The target is a STAS/SEC14 domain-containing protein from Adhaeribacter.

Target sequence: MEEVYFKEDYLTLYYNRQNKTARAVWNGFLSGETLRHAIEQCNQLLDEEKPTNWLADNRKMKAIRQKDQVWIQANMIPKIVASSLRKMATLVSEDIFNRMAIENLFVKANDLIKFDHQYFKNEKAATQWLEEKHSIPS

Starting minibinder sequence: SLKEKVEKYYRRAQERFGTDEEEIEEEIAELEGMSKEELAEKLKSAYIAAYDEDTEEADEEVDELLEEEEQ

Co-folded model of the target and the binder:
Amino acid sequence: MEEVYFKEDYLTLYYNRQNKTARAVWNGFLSGETLRHAIEQCNQLLDEEKPTNWLADNRKMKAIRQKDQVWIQANMIPKIVASSLRKMATLVSEDIFNRMAIENLFVKANDLIKFDHQYFKNEKAATQWLEEKHSIPS
Amino acid sequence: SLKEKVEKYYRRAQERFGTDEEEIEEEIAELEGMSKEELAEKLKSAYIAAYDEDTEEADEEVDELLEEEEQ
């Protein structure tokens, strides 16, 4: 069963200890200190629970200003790279500028990321993909 | 009109982000069917992307533009 790790209007974090899956549901516009606080909660979950799967639900998240994207690149991406994650699924935002911002962050991090990262439009497809077993040991 | 303003900020954001031209044109075409509330959210998002503005500053700009459309 999922437990609520953090809940605000702009971010709800769930964690499932049985399958080690974090689910981050983002909503609306975030910037500055509010965004930083939300990201720090995500980083705390990564450190404390050491999830193997991450479902980033960005469907209702809106544009992120460029200054904040720079901050995320410096303060969240290194934590994700160093984390326990094996798979990350991103449910793409309905907002074109959010989709581009997220894509740019991960393109820049591509050579550093050791986990599988894929984009989805459909939640069921994303969860099914996260639950797939590894056929070949890495 | 409000749609024209949203389109204008979308194009400015496109130049800044380097968005695929085809993708941005599809987004602009979808504006035709949107409500005033939907357009306001699109305007805010496009403004933030175009000008790198804080959410509170974007709210002020959007509110000002919405007032212009009501006159």

All structures and binding outcomes here are computer predictions, not measurements.

## Round 1: E27M

The first replacement is E27M. In helix 2 of the binder, E27 rests against target I96 and forms a salt bridge with target R99.

The predicted effect is affinity-reducing, so the starting design remains the running best. Methionine reaches target I96 and F97 but cannot pair with R99, and binder T19 loses target M100. The added nonpolar contact apparently does not repay these losses.

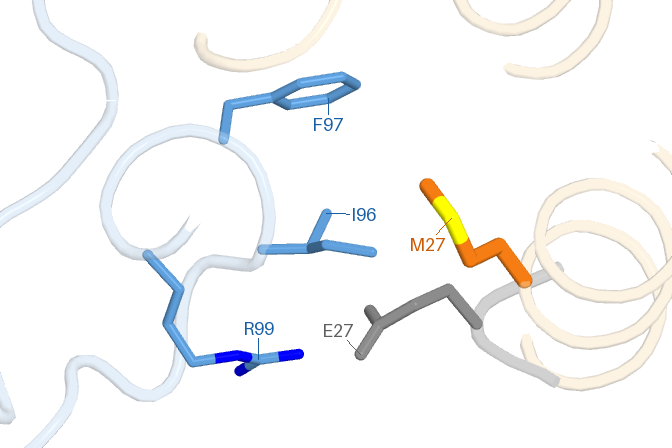
E27M near target I96, F97 and R99, with the old side chain gray, the new one orange and target residues blue. Dashes in these pictures mark polar contacts in a single prediction; the discussion ignores those that don't recur across predictions.

## Round 2: K44L

In binder helix 3, K44 lies against target F29.

Within the binder, the K44L change greatly decreases predicted affinity and is dropped. Leucine still meets F29, and new salt bridges form elsewhere, but binder T55 leaves F29 and binder D52 loses its hydrogen bonds to the backbone of target Q66 and K67. Lysine's long, flexible chain may seat this region better than a branched one.

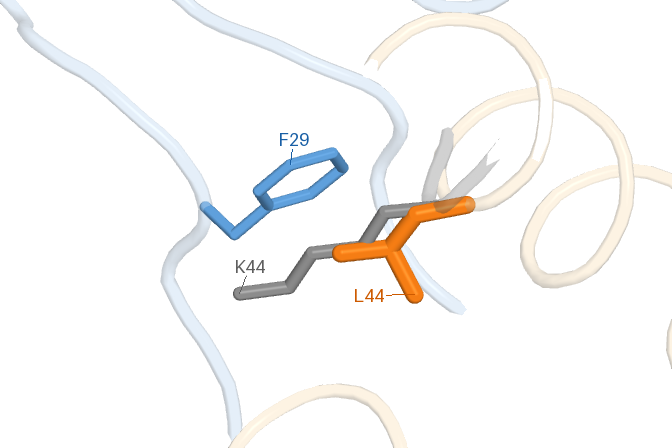
K44L beside target F29.

## Round 3: A50L

Binder A50, in helix 3, has no consistent contact with the target.

In the predictions, A50L appears to boost binding, and it enters the running best. Leucine reaches target F97, probably covering aromatic surface that alanine is too short to bury. Its surroundings adjust as well: binder Y10, A13 and S45 gain contacts with target I96, M100 and F97, respectively, while a few others lapse.

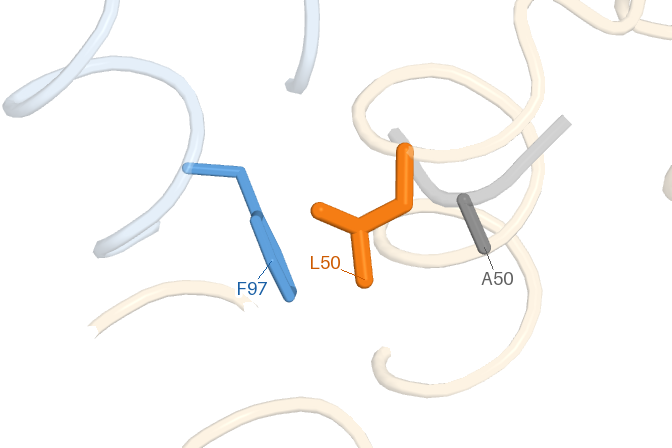
A50L beside target F97.

## Round 4: F17Y/A49S

Both replacements add a hydroxyl group. Binder F17, in helix 1, touches target M100, and binder A49, in helix 3, touches target F97.

If you make F17Y/A49S, predicted binding goes up, and both are carried forward. Y17 hydrogen-bonds to target Q66 and Q69 and lies against Q69, M100, A101 and N104. S49 keeps F97 and makes a backbone hydrogen bond to target Q66. Tyrosine plausibly suits this mix of nonpolar and amide side chains, although the credit cannot be divided between the replacements.

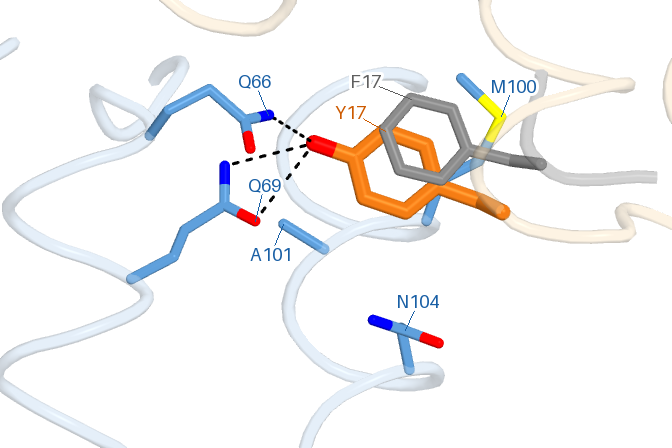
F17Y among target Q66, Q69, M100, A101 and N104.

## Round 5: Y10L/A13G

Two side chains in binder helix 1 become smaller. Y10 contacts target I96 and F97, while A13 contacts target F97 and M100.

The pair is predicted to be affinity-enhancing and joins the running best. L10 retains both partners, G13 only grazes M100, and binder E23 regains a contact with I96 that lapsed in round 3. Less bulk may let the helices settle more comfortably around the target's hydrophobic patch, but neither replacement is tested alone.

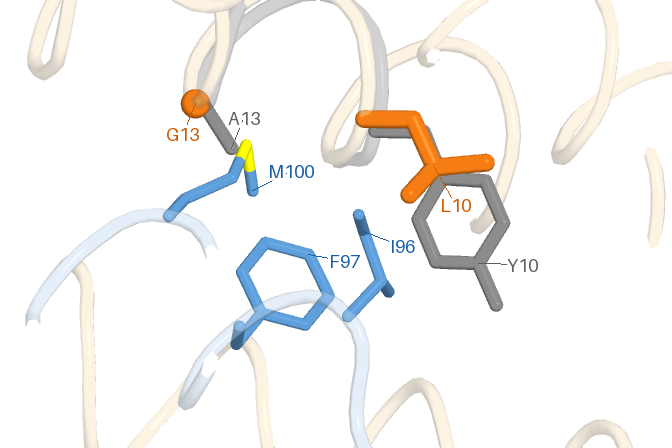
Y10L/A13G near target I96, F97 and M100.

## Round 6: Q14Y/D52M

Binder Q14 only brushes target M100. Binder D52, in the loop after helix 3, lies against target R65, Q66 and K67, hydrogen-bonds to the backbone of the last two, and forms a salt bridge with K67.

The double change sharply decreases predicted affinity and is discarded. Y14 remains peripheral, while M52 has no lasting target contact. The likelier cause is removal of the carboxylate, which suits both backbone amides and a nearby positive charge as methionine cannot.

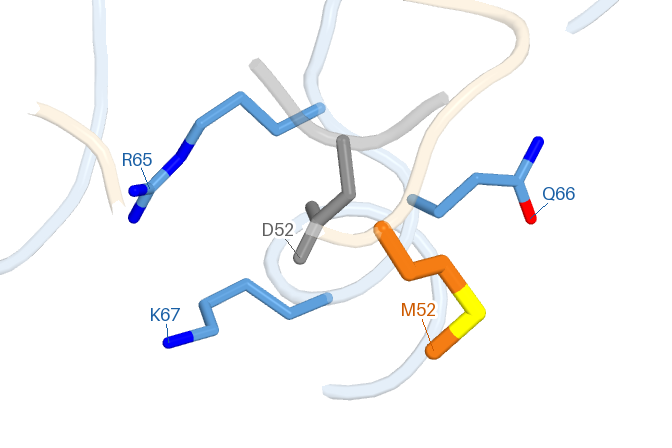
D52M near target R65, Q66 and K67.

## Round 7: L10F/T19R

Binder L10 contacts target I96 and F97. Binder T19, in the loop after helix 1, touches target M100.

L10F/T19R appears to compromise modelled binding, and the running best stands. F10 and R19 keep those contacts, and R19 adds a salt bridge with target E103. However, binder E23 loses I96 and binder E41 loses its salt bridge with target K62. The larger residues may shift the fit, though this round cannot say which is responsible.

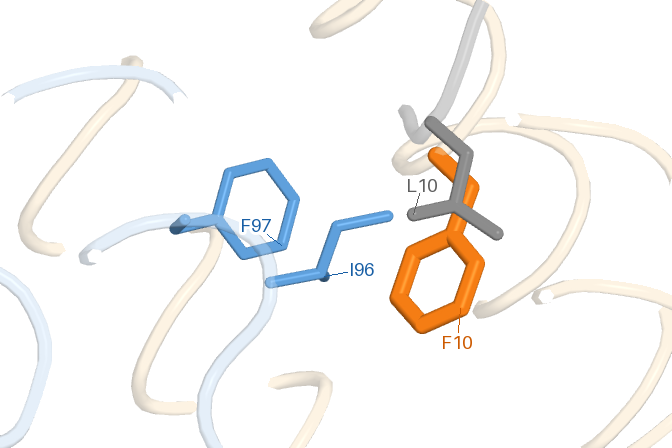
L10F beside target I96 and F97.

## Round 8: K44W/L50S

Both positions belong to binder helix 3, where K44 meets target F29 and L50 meets target F97.

With these replacements, predicted binding goes down steeply, so neither is kept. W44 still touches F29, but S50 falls out of contact, and binder Y17 loses target Q69 and A101. Serine presumably gives up the burial gained in round 3, and replacing lysine may add to the cost, as round 2 suggests.

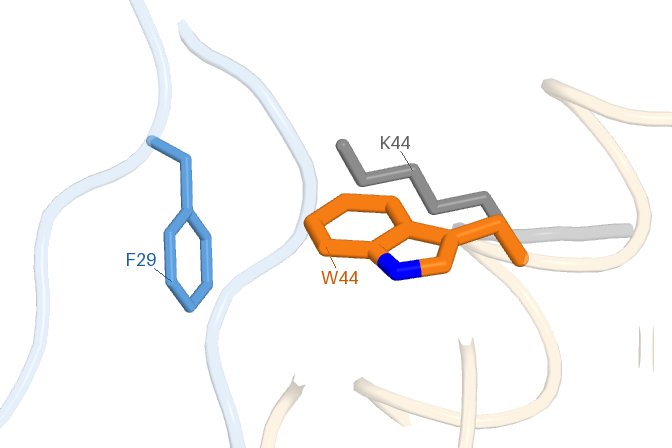
K44W beside target F29.

## Round 9: A46S/L50F

Binder A46 and L50, one helical turn apart, both lean on target F97.

The computed effect is strongly affinity-reducing, and the pair is set aside. Both new residues still touch F97, and binder Y9 joins them, but binder Y17 no longer lies against target Q69 or A101. A rigid ring at 50 may crowd the site, or a hydroxyl at 46 may sit poorly against a nonpolar surface.

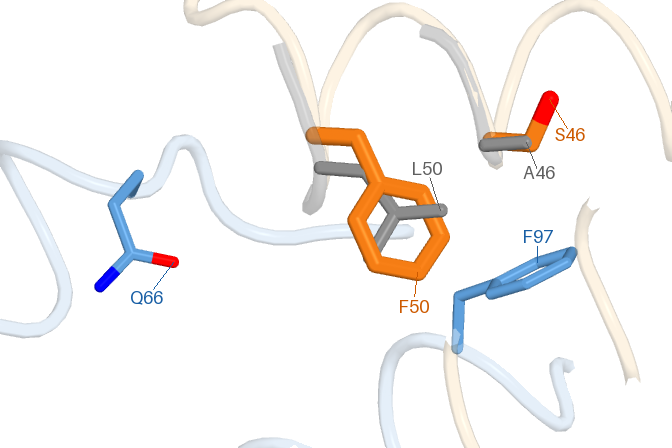
A46S/L50F with target Q66 and F97.

## Round 10: R16F/E23S

Binder R16, in helix 1, has only a glancing contact with target Q66. Binder E23, in helix 2, touches target I96 and pairs with target R99, though it also sits near the like charge of target E103.

The change greatly decreases predicted affinity and is not retained. The binder adopts a different pose, with F16 making no stable contact and S23 just skimming target M100 and N104. The glutamate may help set the orientation, a benefit that would outweigh its repulsion from E103, but R16F could also contribute.

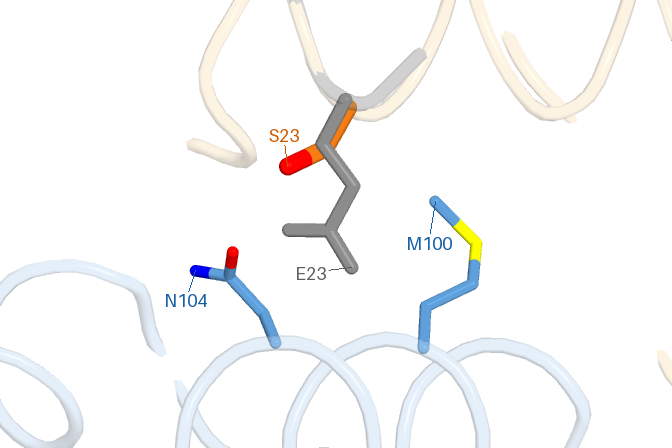
E23S near target M100 and N104, with the old binder laid onto the new pose.

## Round 11: A46M/I48W

In binder helix 3, A46 touches target F97, while I48 nestles among target F29, A63, I64 and R65.

In the model, A46M/I48W appears to compromise binding severely, leaving the running best unchanged. M46 keeps F97, and W48 trades I64 for target S31. Meanwhile, binder L10 and S45 both lose F97. The extra bulk probably props apart surfaces that already fit closely.

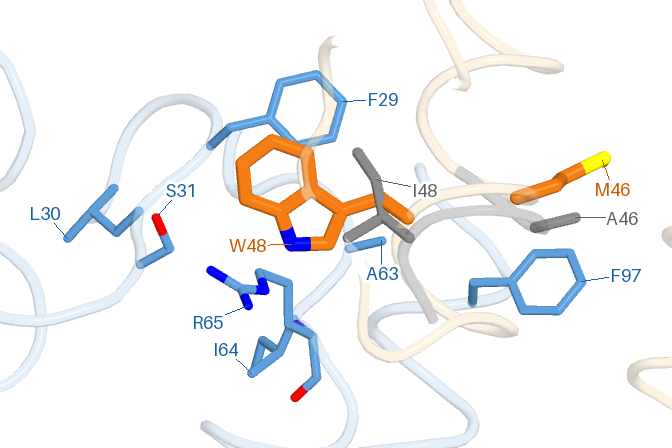
A46M/I48W with target F29, L30, S31, A63, I64, R65 and F97.

## Round 12: Y17T/I48L

Binder Y17 hydrogen-bonds to target Q66 and Q69 and spans the surface through M100, A101 and N104. Binder I48 occupies the site at target F29, A63, I64 and R65.

If you make Y17T/I48L, predicted binding drops a long way, and the pair is abandoned. T17 reaches only M100 and N104. L48 gains a backbone hydrogen bond with Q66 but loses A63 and I64. Threonine is probably too short, and leucine, although the same size as isoleucine, branches at a different carbon and may fill the site less well.

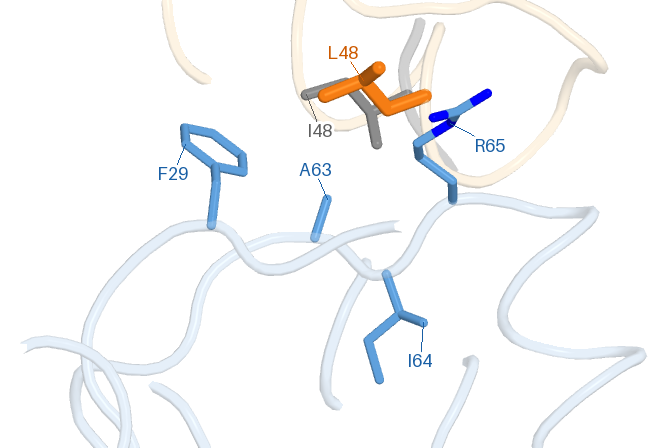
I48L among target F29, A63, I64 and R65.

## Round 13: Y17F/E27L

Two polar groups are removed: the hydroxyl of binder Y17, which hydrogen-bonds to target Q66 and Q69, and the carboxylate of binder E27, which pairs with target R99 beside I96.

The prediction is affinity-reducing, so the running best holds. F17 preserves the ring's contacts and L27 still touches I96, but the hydrogen bonds and salt bridge of the old side chains are gone. New hydrogen bonds from binder S49 and D52 apparently do not compensate. Either replacement could account for the decline.

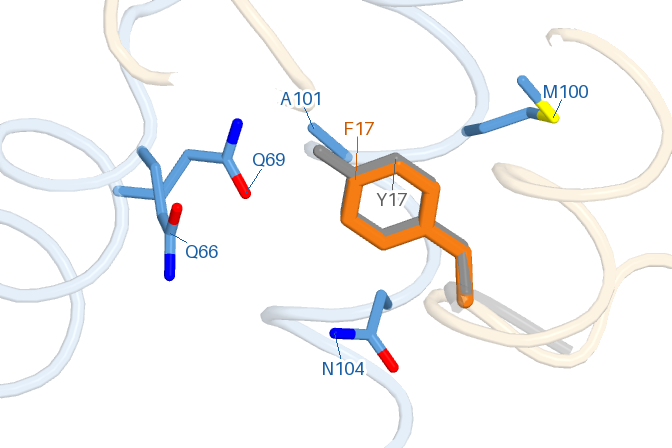
Y17F among target Q66, Q69, M100, A101 and N104.

## Round 14: K42W/S49Y

In binder helix 3, K42 lightly brushes target I96 and F97. Binder S49 touches F97 and makes a backbone hydrogen bond to target Q66.

Introducing the two rings decreases predicted affinity by a wide margin, and neither is adopted. W42 settles against I96 and F97, and Y49 extends to target M100 and A101. Yet binder Y17 loses target Q69, and binder L10 loses F97. The newcomers seem to compete for surface that helix 1 already uses.

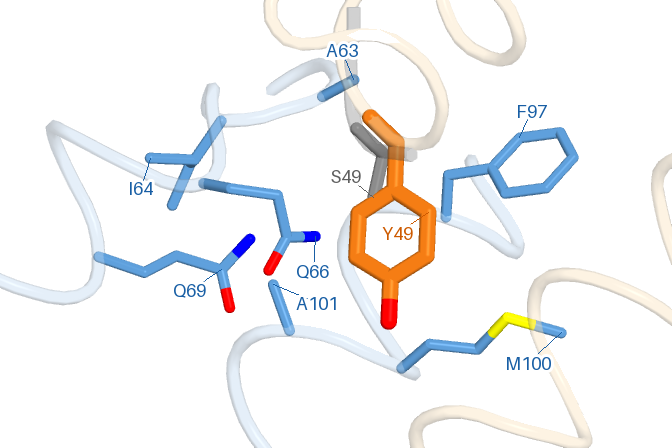
S49Y with target A63, I64, Q66, Q69, F97, M100 and A101.

## Round 15: R16Q/E27T

Binder R16 sits at the edge of contact with target Q66, and binder E27 meets target I96 and R99.

R16Q/E27T appears to be neutral for predicted binding, so the running best is not displaced. Q16 hydrogen-bonds to Q66, while T27 keeps I96 without the salt bridge. Gain and loss may cancel, or both may be minor. Either way, the charge at 27 looks dispensable in this combination.

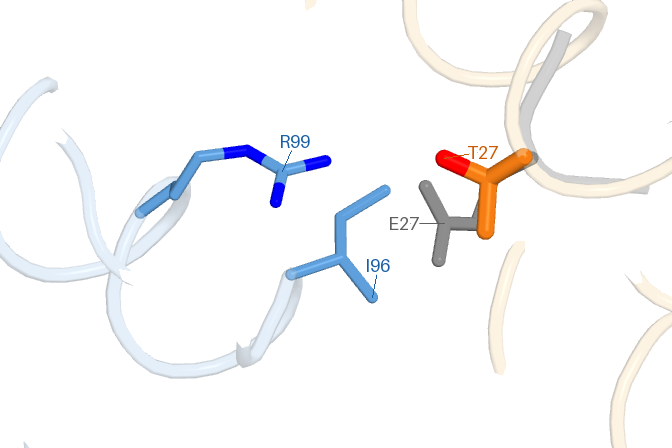
E27T beside target I96 and R99.

## Round 16: E27Y/I48P

Binder E27 again starts against target I96 and R99, and binder I48 against target F29, A63, I64 and R65.

With E27Y/I48P, predicted binding goes down drastically, and the variant is rejected. The model finds no reliable placement for the binder, so there are no new contacts to interpret. Proline lacks a backbone amide hydrogen and may distort helix 3 at a central contact, though the tyrosine could share the blame.

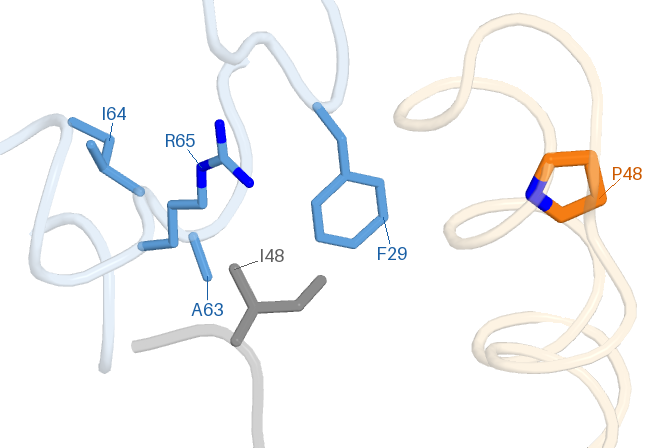
I48P near target F29, A63, I64 and R65, with the variant laid onto the earlier design's pose.

## Round 17: T19R

T19R now comes alone, replacing the binder loop residue that touches target M100.

It is computed to be affinity-reducing and is not carried forward. Arginine keeps M100 and adds a salt bridge with target E103, so the contacts do not explain the loss. The result does show that the decline in round 7 need not come from L10F.

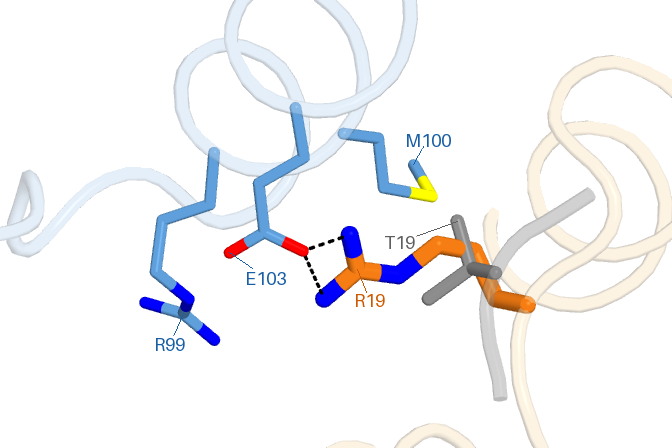
T19R near target R99, M100 and E103.

## Round 18: L10I/R16P

In binder helix 1, L10 contacts target I96 and F97, while R16 just reaches target Q66.

The change decreases predicted affinity, and the running best remains. I10 keeps only F97, and P16 makes no persistent contact. Binder Q14 moves against I96 and F97, while binder Y17 loses its hydrogen bond to Q66. Proline may bend the helix beside Y17, or isoleucine may fit less well than leucine.

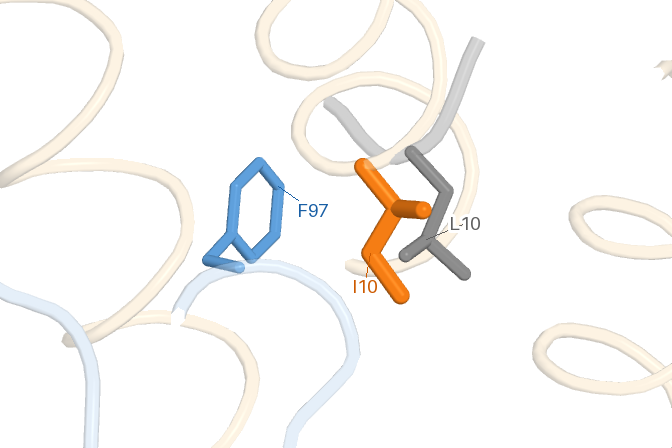
L10I beside target F97, with the old binder laid onto the new pose.

## Round 19: L50Y

Binder L50, in helix 3, rests on target F97.

In the predictions, L50Y appears to compromise binding badly, and it is dropped. Tyrosine still contacts F97, as does binder Y9, but binder Y17, E41 and K44 lose interactions with target Q66, K62 and F29, respectively. Together with round 9, this suggests that an aromatic ring is too bulky here and disturbs the wider interface.

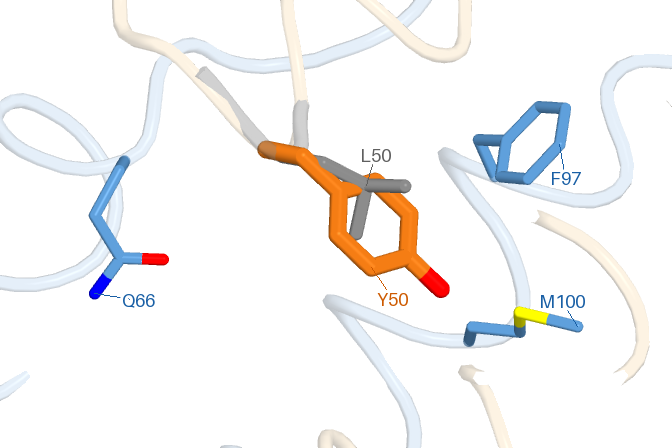
L50Y with target Q66, F97 and M100.

## What the predictions favor

The overall best is the round 5 design, carrying Y10L/A13G/F17Y/A49S/A50L. Its interface is modelled with confidence, and its predicted binding is far better than that of the start.

Final sequence: SLKEKVEKYLRRGQERYGTDEEEIEEEIAELEGMSKEELAEKLKSAYISLYDEDTEEADEEVDELLEEEEQ

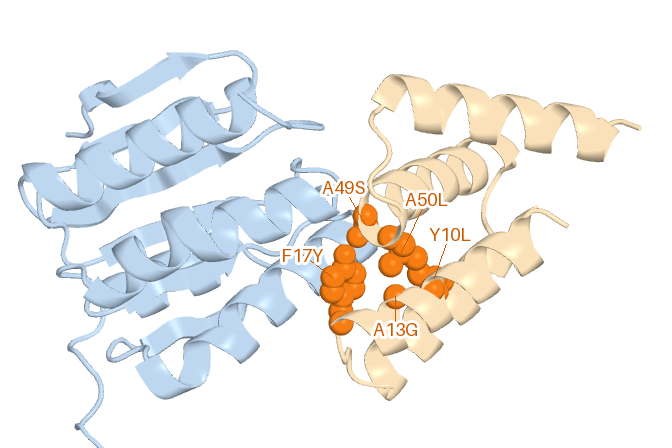
The final complex, with the target pale blue, the binder pale orange and side chains that differ from the start as orange spheres.

The predictions favor a close, uncrowded fit around target I96 and F97. That means leucines at binder positions 10 and 50, with small residues at 13, 45, 46 and 49. Position 50 has the clearest size preference: alanine and serine fall short of the target, while both designs with a ring there fare much worse than the one with leucine.

At binder 17 they favor tyrosine, whose ring covers target M100 and A101 while it hydrogen-bonds to Q66 and Q69. Around target F29 and the stretch from A63 to K67, they favor binder lysine at 44, isoleucine at 48 and aspartate at 52. Near target R99, binder E23 looks worth keeping, whereas position 27 accepts threonine alongside Q16. Many of these preferences rest on paired replacements and are correspondingly tentative.

The changes to avoid are extra bulk along binder helix 3, prolines within the contacting helices, hydrophobic substitutes for K44, D52 or E27, and arginine at 19. On this target, a new contact often comes at the expense of established ones, and the predictions favor keeping the whole arrangement intact.